# Mutating an antibody Fv against a HIT family protein

Target, a HIT family protein: MEDPGCVFCDLAAGRRERSVAFEDEACTVLMDSRPVTPGHSLVIPRRHAAHLADLDDQTWTHVCAVAKRVELALRQSGVRCEGSNLFLADGEAASQSVPHVHLHVMPRFVGDAFRIDADWTARPSREDLDQVAARLRDSYRRLWRD

Starting Fv, with heavy (H:) and light (L:) chains each numbered sequentially: VH: QVQLVQSGAEVKKPGSSVKVSCKASGGTLSDYLISWVRQAPGQGLEWMGWIIPRFGDTNYAQKFQGRVIITADESSNTAYMELNSLKSEDTAVYYCAKTPVQKRGFFISYNALILDIWGQGTMVTVSS VL: DIVLTQTPLSLPVSLGDQASISCRSSQSVLYGGGNSLLHWYLQKPGQSPKLLIYKASNRASGVPDRFSGSGSGTDFTLKISRVEAEDLGVYFCSQSAQQPQVTFGAGTKLELK

All structures and binding effects here are computed, and only experiments could confirm them.

## H:D57W + H:F107W + L:Y31I

H:D57 forms a salt bridge with the target's R115 (target residues carry no prefix). H:F107, in CDR-H3, rests against F87, M106, F114 and I116, and L:Y31 against P38. What happens with two tryptophans and an isoleucine in their places?

Result: The variant ranks far lower, and the model cannot place it reliably. Losing the charge pair, crowding a hydrophobic patch and removing the tyrosine ring could each contribute.

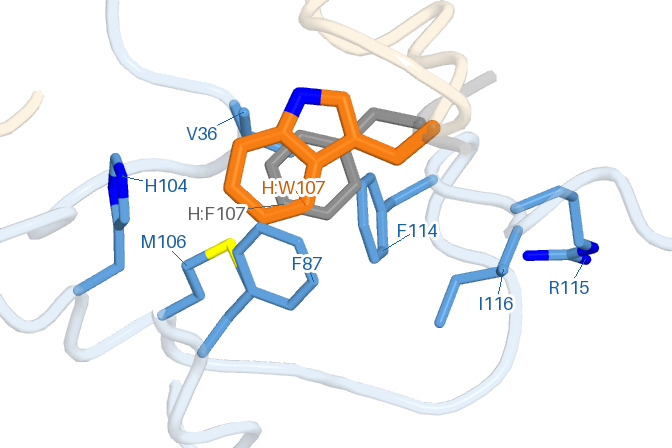
H:F107W near F87, M106, F114 and I116, with the old side chain gray, the new one orange and target residues blue. Dashes in these pictures mark polar contacts in a single prediction; the text counts only contacts that most of the models share.

## H:W50Y + H:I108W + L:G32L

H:W50 lies against G111, and L:G32 grazes P35 and P38. H:I108 makes a backbone hydrogen bond with R115 while its side chain touches R115 and D117. How does the Fv fare with a smaller ring at H:50 and more bulk at the other two sites?

Result: Predicted binding is weaker. With no dependable pose, the cause cannot be traced to any one mutation.

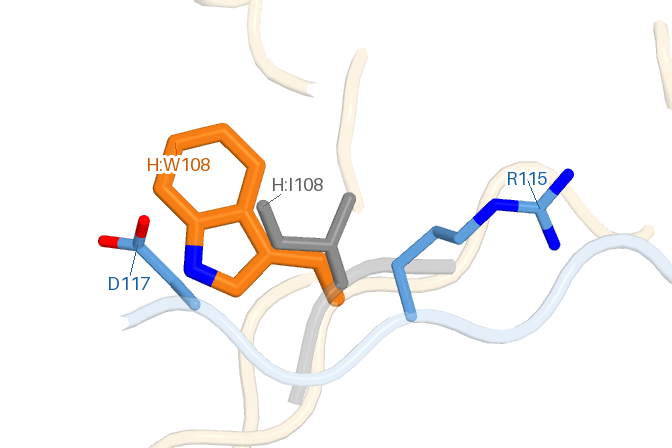
H:I108W beside R115 and D117.

## L:Y31R

Can a flexible, positively charged arginine stand in for the CDR-L1 tyrosine that lies against P38?

Result: This mutation is predicted to be damaging, and the pose becomes uncertain. Aromatic rings pack well against proline, and neither arginine nor the earlier isoleucine offers such a ring, which may explain the loss.

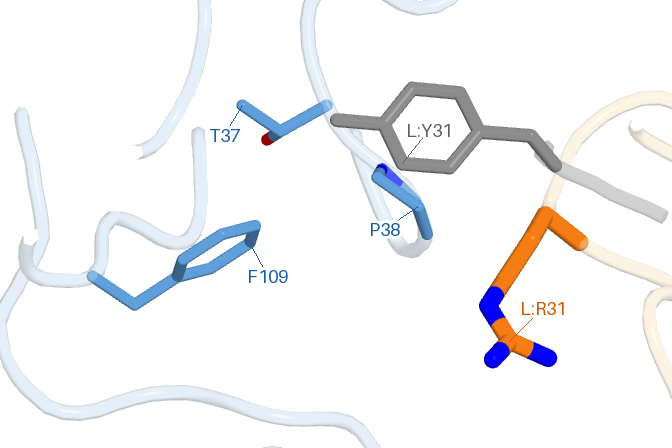
L:Y31R near T37, P38 and F109.

## H:I108F + L:G32L

This variant leaves H:W50 alone. What does phenylalanine do at H:108, where isoleucine touches R115 and D117, when leucine again replaces the glycine skimming P35 and P38?

Result: The pair ranks lower, with no trustworthy placement. Both variants with an aromatic H:108 also carry L:G32L, so either site could be responsible.

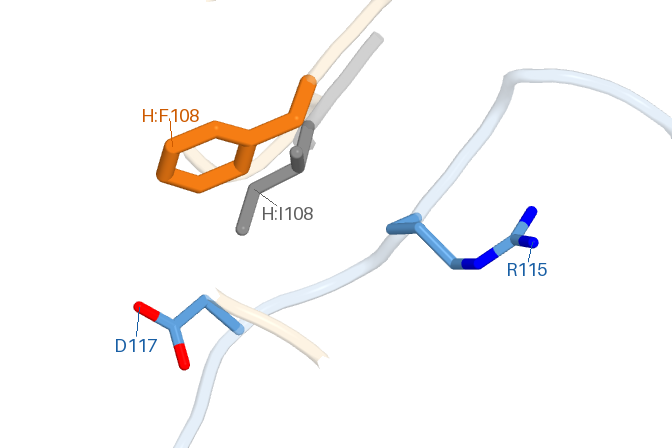
H:I108F beside R115 and D117.

## H:F106N + H:S109L

H:F106 makes a backbone hydrogen bond with D117, and H:S109 only brushes A113. What follows if the first becomes polar and the second hydrophobic?

Result: Predicted binding is stronger, and this becomes the working design. H:N106 keeps the backbone bond and adds another hydrogen bond to the backbone of D117, while H:L109 settles against A113 and F114. Either the added bond or the added nonpolar contact could account for the gain.

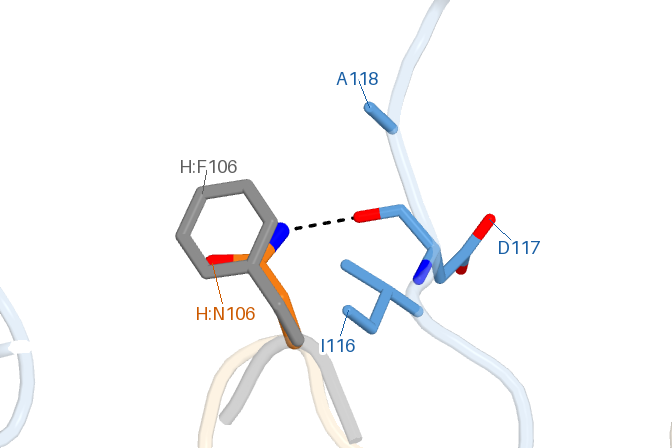
H:F106N near I116, D117 and A118.

## H:R54K + H:I108V + L:V102I

H:R54 forms a salt bridge with D117, H:I108 touches R115 and D117, and L:V102 has no lasting target contact. Do three conservative mutations make a difference?

Result: The variant ranks higher, and all three are carried forward. H:K54 keeps the salt bridge, H:V108 keeps the contacts of isoleucine, and L:I102 stays clear of the target. H:I52 loses its packing on R115. Valine suits an extended backbone, but the contacts do not explain the improvement.

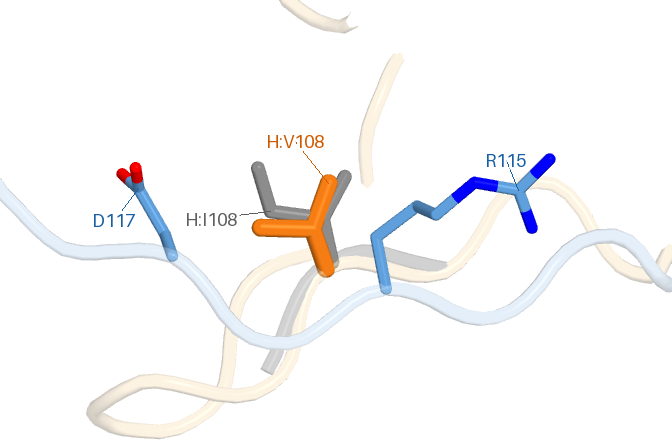
H:I108V beside R115 and D117.

## H:F107L + H:V108W + L:P100S

H:F107 sits on the hydrophobic patch, H:V108 runs alongside R115 and D117, and L:P100 in CDR-L3 meets G111. What if they become leucine, tryptophan and serine?

Result: The combination is computed to be strongly unfavorable. H:L107 no longer reaches M106, L:S100 barely meets R80 and G111, and L:Q99 loses its hydrogen bond to R80. H:W108 keeps valine's contacts, and H:I52 and L:Y31 gain some. Poorer filling of the patch and a looser CDR-L3 may outweigh those gains.

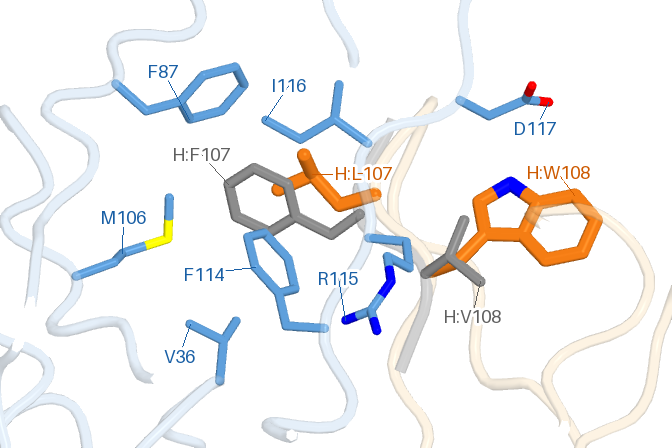
H:F107L and H:V108W near F87, M106, F114, R115, I116 and D117.

## H:A112G

H:A112 lies in CDR-H3 without steadily touching the target. Does removing its methyl group matter?

Result: The mutation is predicted to be advantageous and joins the working design. Glycine makes no steady contact either, and H:V108 stops packing against D117, so the contacts give no explanation. Perhaps glycine lets the loop adopt its binding shape with less strain.

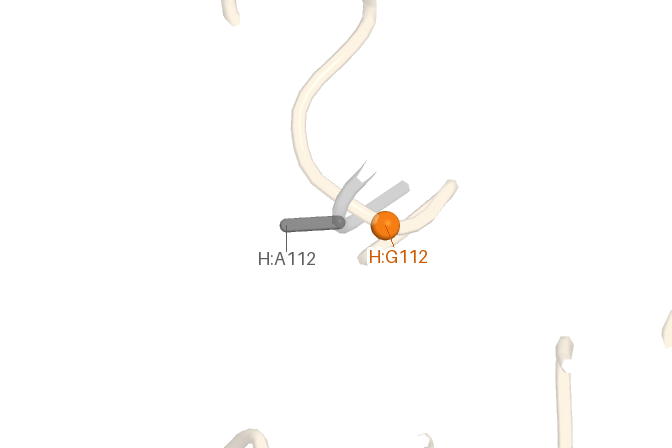
H:A112G, with no target residue close enough to be drawn.

## L:G32E + L:G33A

These CDR-L1 glycines sit at the rim, L:G32 grazing P35 and P38, and L:G33 grazing S33 and P35. What comes of giving them side chains?

Result: The pair is predicted to be tolerated, with about the same rank, and is not adopted. L:E32 packs against P35, while L:A33 has no steady contact. These peripheral changes may be too minor to matter, or may cancel.

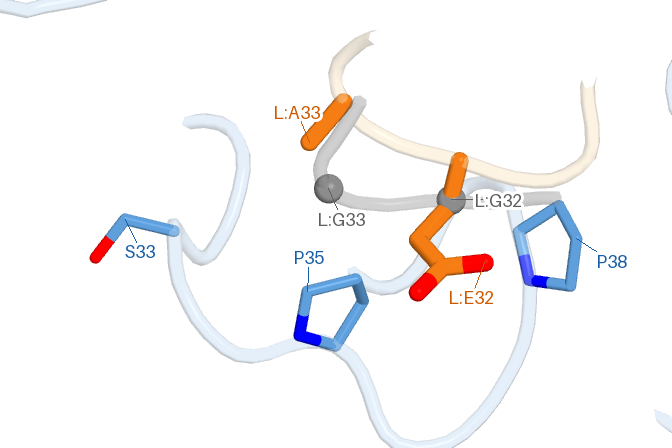
L:G32E and L:G33A near S33, P35 and P38.

## H:W50Y + H:F107Y + H:L113P

In the working design, H:W50 meets G111, H:F107 contacts V36, F87, M106 and F114, and H:L113 touches the target's A113. How do two tyrosines and a proline compare?

Result: By the model, this variant is much less likely to bind. H:Y50 hardly reaches G111, H:P113 loses A113, and H:Y107 gives up V36 and M106 while picking up I116. Small gains at H:L109 and L:Y31 do not compensate. A hydroxyl may be unwelcome in the nonpolar patch, and proline may distort CDR-H3.

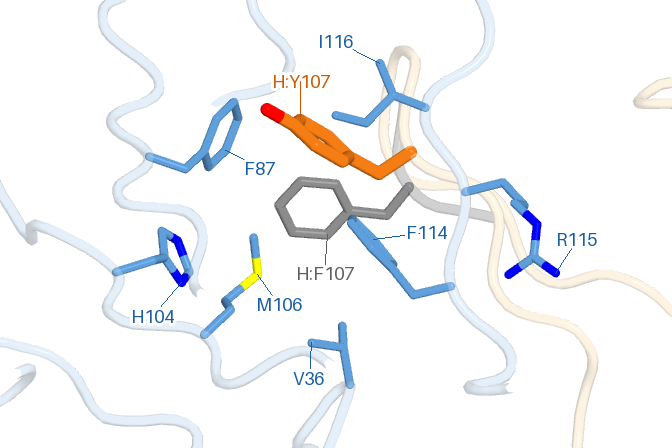
H:F107Y near V36, F87, M106, F114 and I116.

## L:N35Q

L:N35, in CDR-L1, has no persistent contact with the target. What does lengthening its amide side chain by one carbon do?

Result: Predicted binding is essentially unchanged, and the working design keeps asparagine. Glutamine makes no steady contact either, which probably explains the indifference.

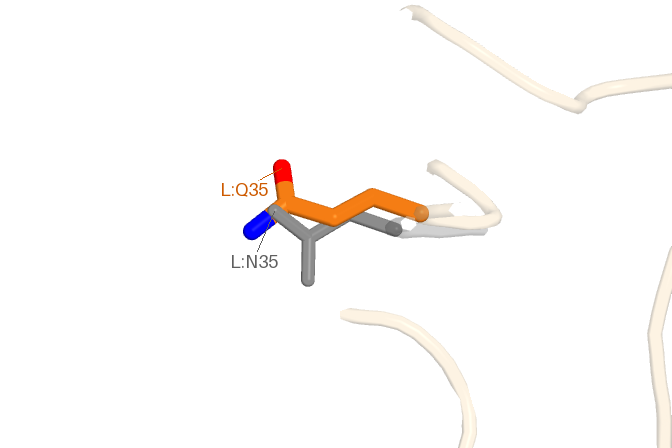
L:N35Q, with no target residue near enough to be drawn.

## H:N106Y + H:L109A

H:N106 hydrogen-bonds to the backbone of D117, and H:L109 now rests on V36 and F114. What is the effect of enlarging one and trimming the other?

Result: The variant ranks lower. H:Y106 keeps the backbone-to-backbone bond and reaches F87, but loses asparagine's extra hydrogen bond. H:A109 only brushes A113, and H:D57 gains packing on R115. Losing leucine's hydrophobic contacts is a plausible cost, though the tyrosine may share the blame.

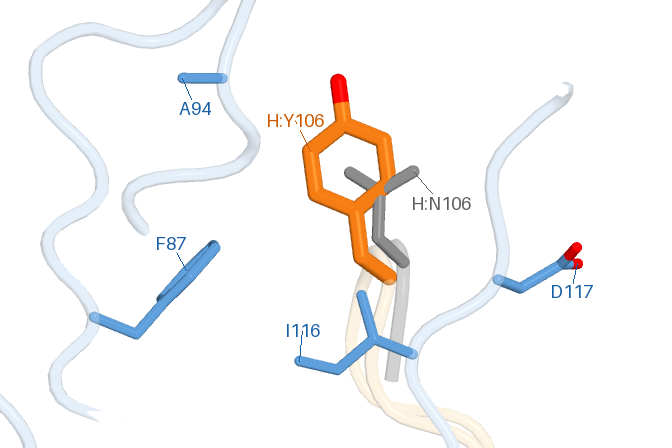
H:N106Y near F87, A94, I116 and D117.

## H:S30R + H:N106F + H:N111D

Neither H:S30 nor H:N111 steadily touches the target, while H:N106 bonds to D117. What if the first two gain charges and H:106 returns to phenylalanine?

Result: The set is computed to be favorable and becomes the working design. H:F106 retains the backbone bond with D117 and packs against F87 and A94, while H:R30 and H:D111 make no steady contact. The ring's packing may be worth more than asparagine's extra bond, although the charges could act indirectly. This also hints that H:S109L drove the earlier gain.

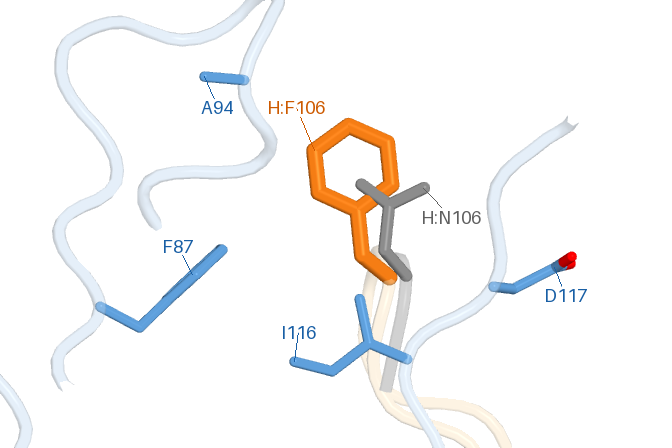
H:N106F near F87, A94, I116 and D117.

## H:I52T + H:F55Y + L:P100N

In CDR-H2, H:I52 just reaches R115, and H:F55 spans R115, I116 and D117. L:P100 meets G111. How does the interface respond to more polar residues at all three?

Result: Predicted binding is much weaker. H:T52 and L:N100 keep their predecessors' contacts, but H:Y55 holds only R115. H:D57 and H:V108 gain some packing, while the hydrogen bonds from H:Y110 to A113 and from L:Q99 to R80 disappear. The R80 bond also vanished in the L:P100S variant, suggesting that proline's rigidity positions its neighbor.

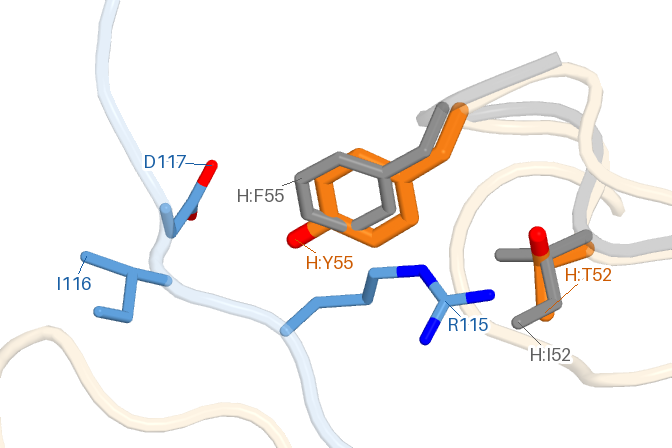
H:F55Y and H:I52T near R115, I116 and D117.

## H:D57M + H:F106Y + H:L113M

H:D57 pairs with the charge of R115, H:F106 touches F87 and A94, and H:L113 touches A113. Can two methionines and a tyrosine fill these roles?

Result: The model ranks this variant far lower. H:M57 lies against R115 but cannot form a salt bridge, H:Y106 loses A94, and H:M113 scarcely reaches A113. H:W50 also leaves G111, though H:V108 regains D117. Both variants that remove H:D57 fall sharply, consistent with an important charge pair, but neither isolates it.

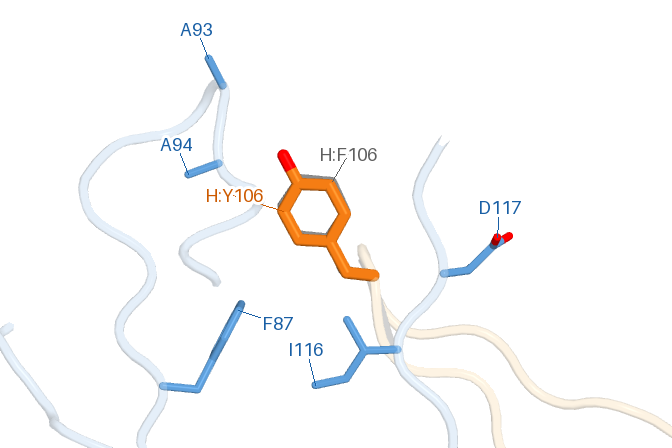
H:F106Y near F87, A93, A94, I116 and D117.

## L:P100F

L:P100 packs against just G111. What does a large aromatic side chain do here?

Result: The mutation is predicted to be damaging, and the working design stands. L:F100 touches T37, P38, F109, D112 and A113, and H:W50 and H:I52 find new contacts. However, H:F55 loses I116, and the H:Y110 bond to A113 and the L:Q99 bond to R80 both break. The ring appears to shift the Fv, buying surface contact at the expense of well-aligned hydrogen bonds.

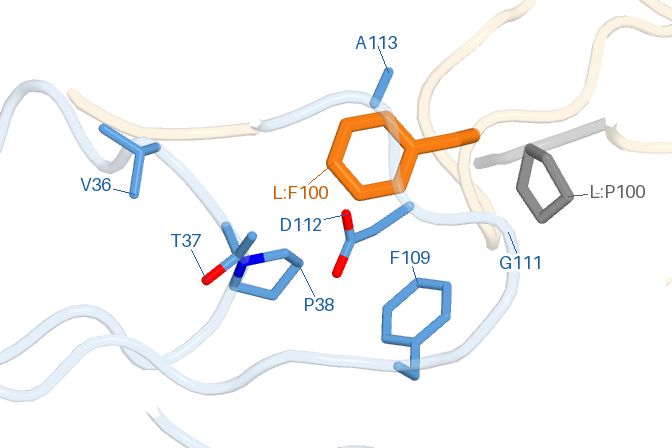
L:P100F near T37, P38, F109, G111, D112 and A113, with the old binder laid onto the new pose.

## The final design

The best design carries H:S30R + H:R54K + H:I108V + H:S109L + H:N111D + H:A112G + L:V102I. It ranks far higher than the start, and its predicted interface is confident.

Final sequence: VH: QVQLVQSGAEVKKPGSSVKVSCKASGGTLRDYLISWVRQAPGQGLEWMGWIIPKFGDTNYAQKFQGRVIITADESSNTAYMELNSLKSEDTAVYYCAKTPVQKRGFFVLYDGLILDIWGQGTMVTVSS VL: DIVLTQTPLSLPVSLGDQASISCRSSQSVLYGGGNSLLHWYLQKPGQSPKLLIYKASNRASGVPDRFSGSGSGTDFTLKISRVEAEDLGVYFCSQSAQQPQITFGAGTKLELK

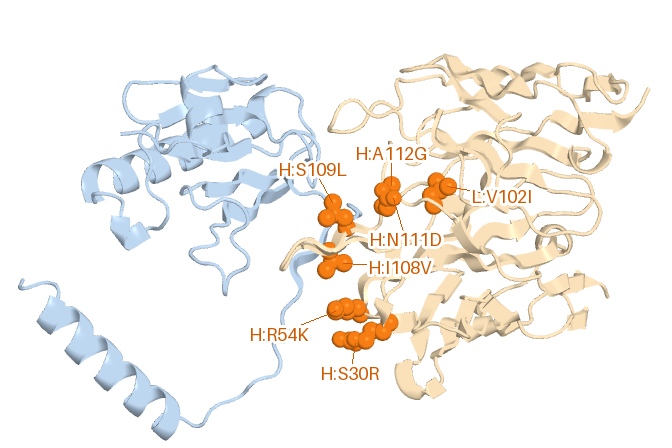
The whole final complex, with the target pale blue, the binder pale orange and side chains that differ from the start as orange spheres.

## What this target wants from a binder

The predictions favor a CDR-H3 that runs along the target's A113 to D117 segment, with backbone hydrogen bonds from H:106, H:108 and H:110. They favor phenylalanine at H:106 and H:107, compact valine at H:108, and leucine at H:109 and H:113. Together these cover nonpolar surface at V36, F87, A94, M106, A113 and F114. Glycine is preferred to alanine at H:112, and H:R104 bonds to the backbone of R34.

Beside that core, the favored design matches charges, with H:K54 facing D117 and H:D57 facing R115, while H:F55 lies across the same strand. H:W50 and L:P100 meet G111, L:Q99 bonds to R80 and A113, and L:Y31 offers a ring to P38.

The clearest things to avoid, each tested alone, are arginine at L:31 and phenylalanine at L:100. Variants that replace H:F107, H:D57 or H:W50, put tyrosine at H:55 or H:106, or put an aromatic at H:108 also rank lower, though always alongside other mutations. Added contacts seem to help only when the backbone pairing, salt bridges and hydrophobic fit survive.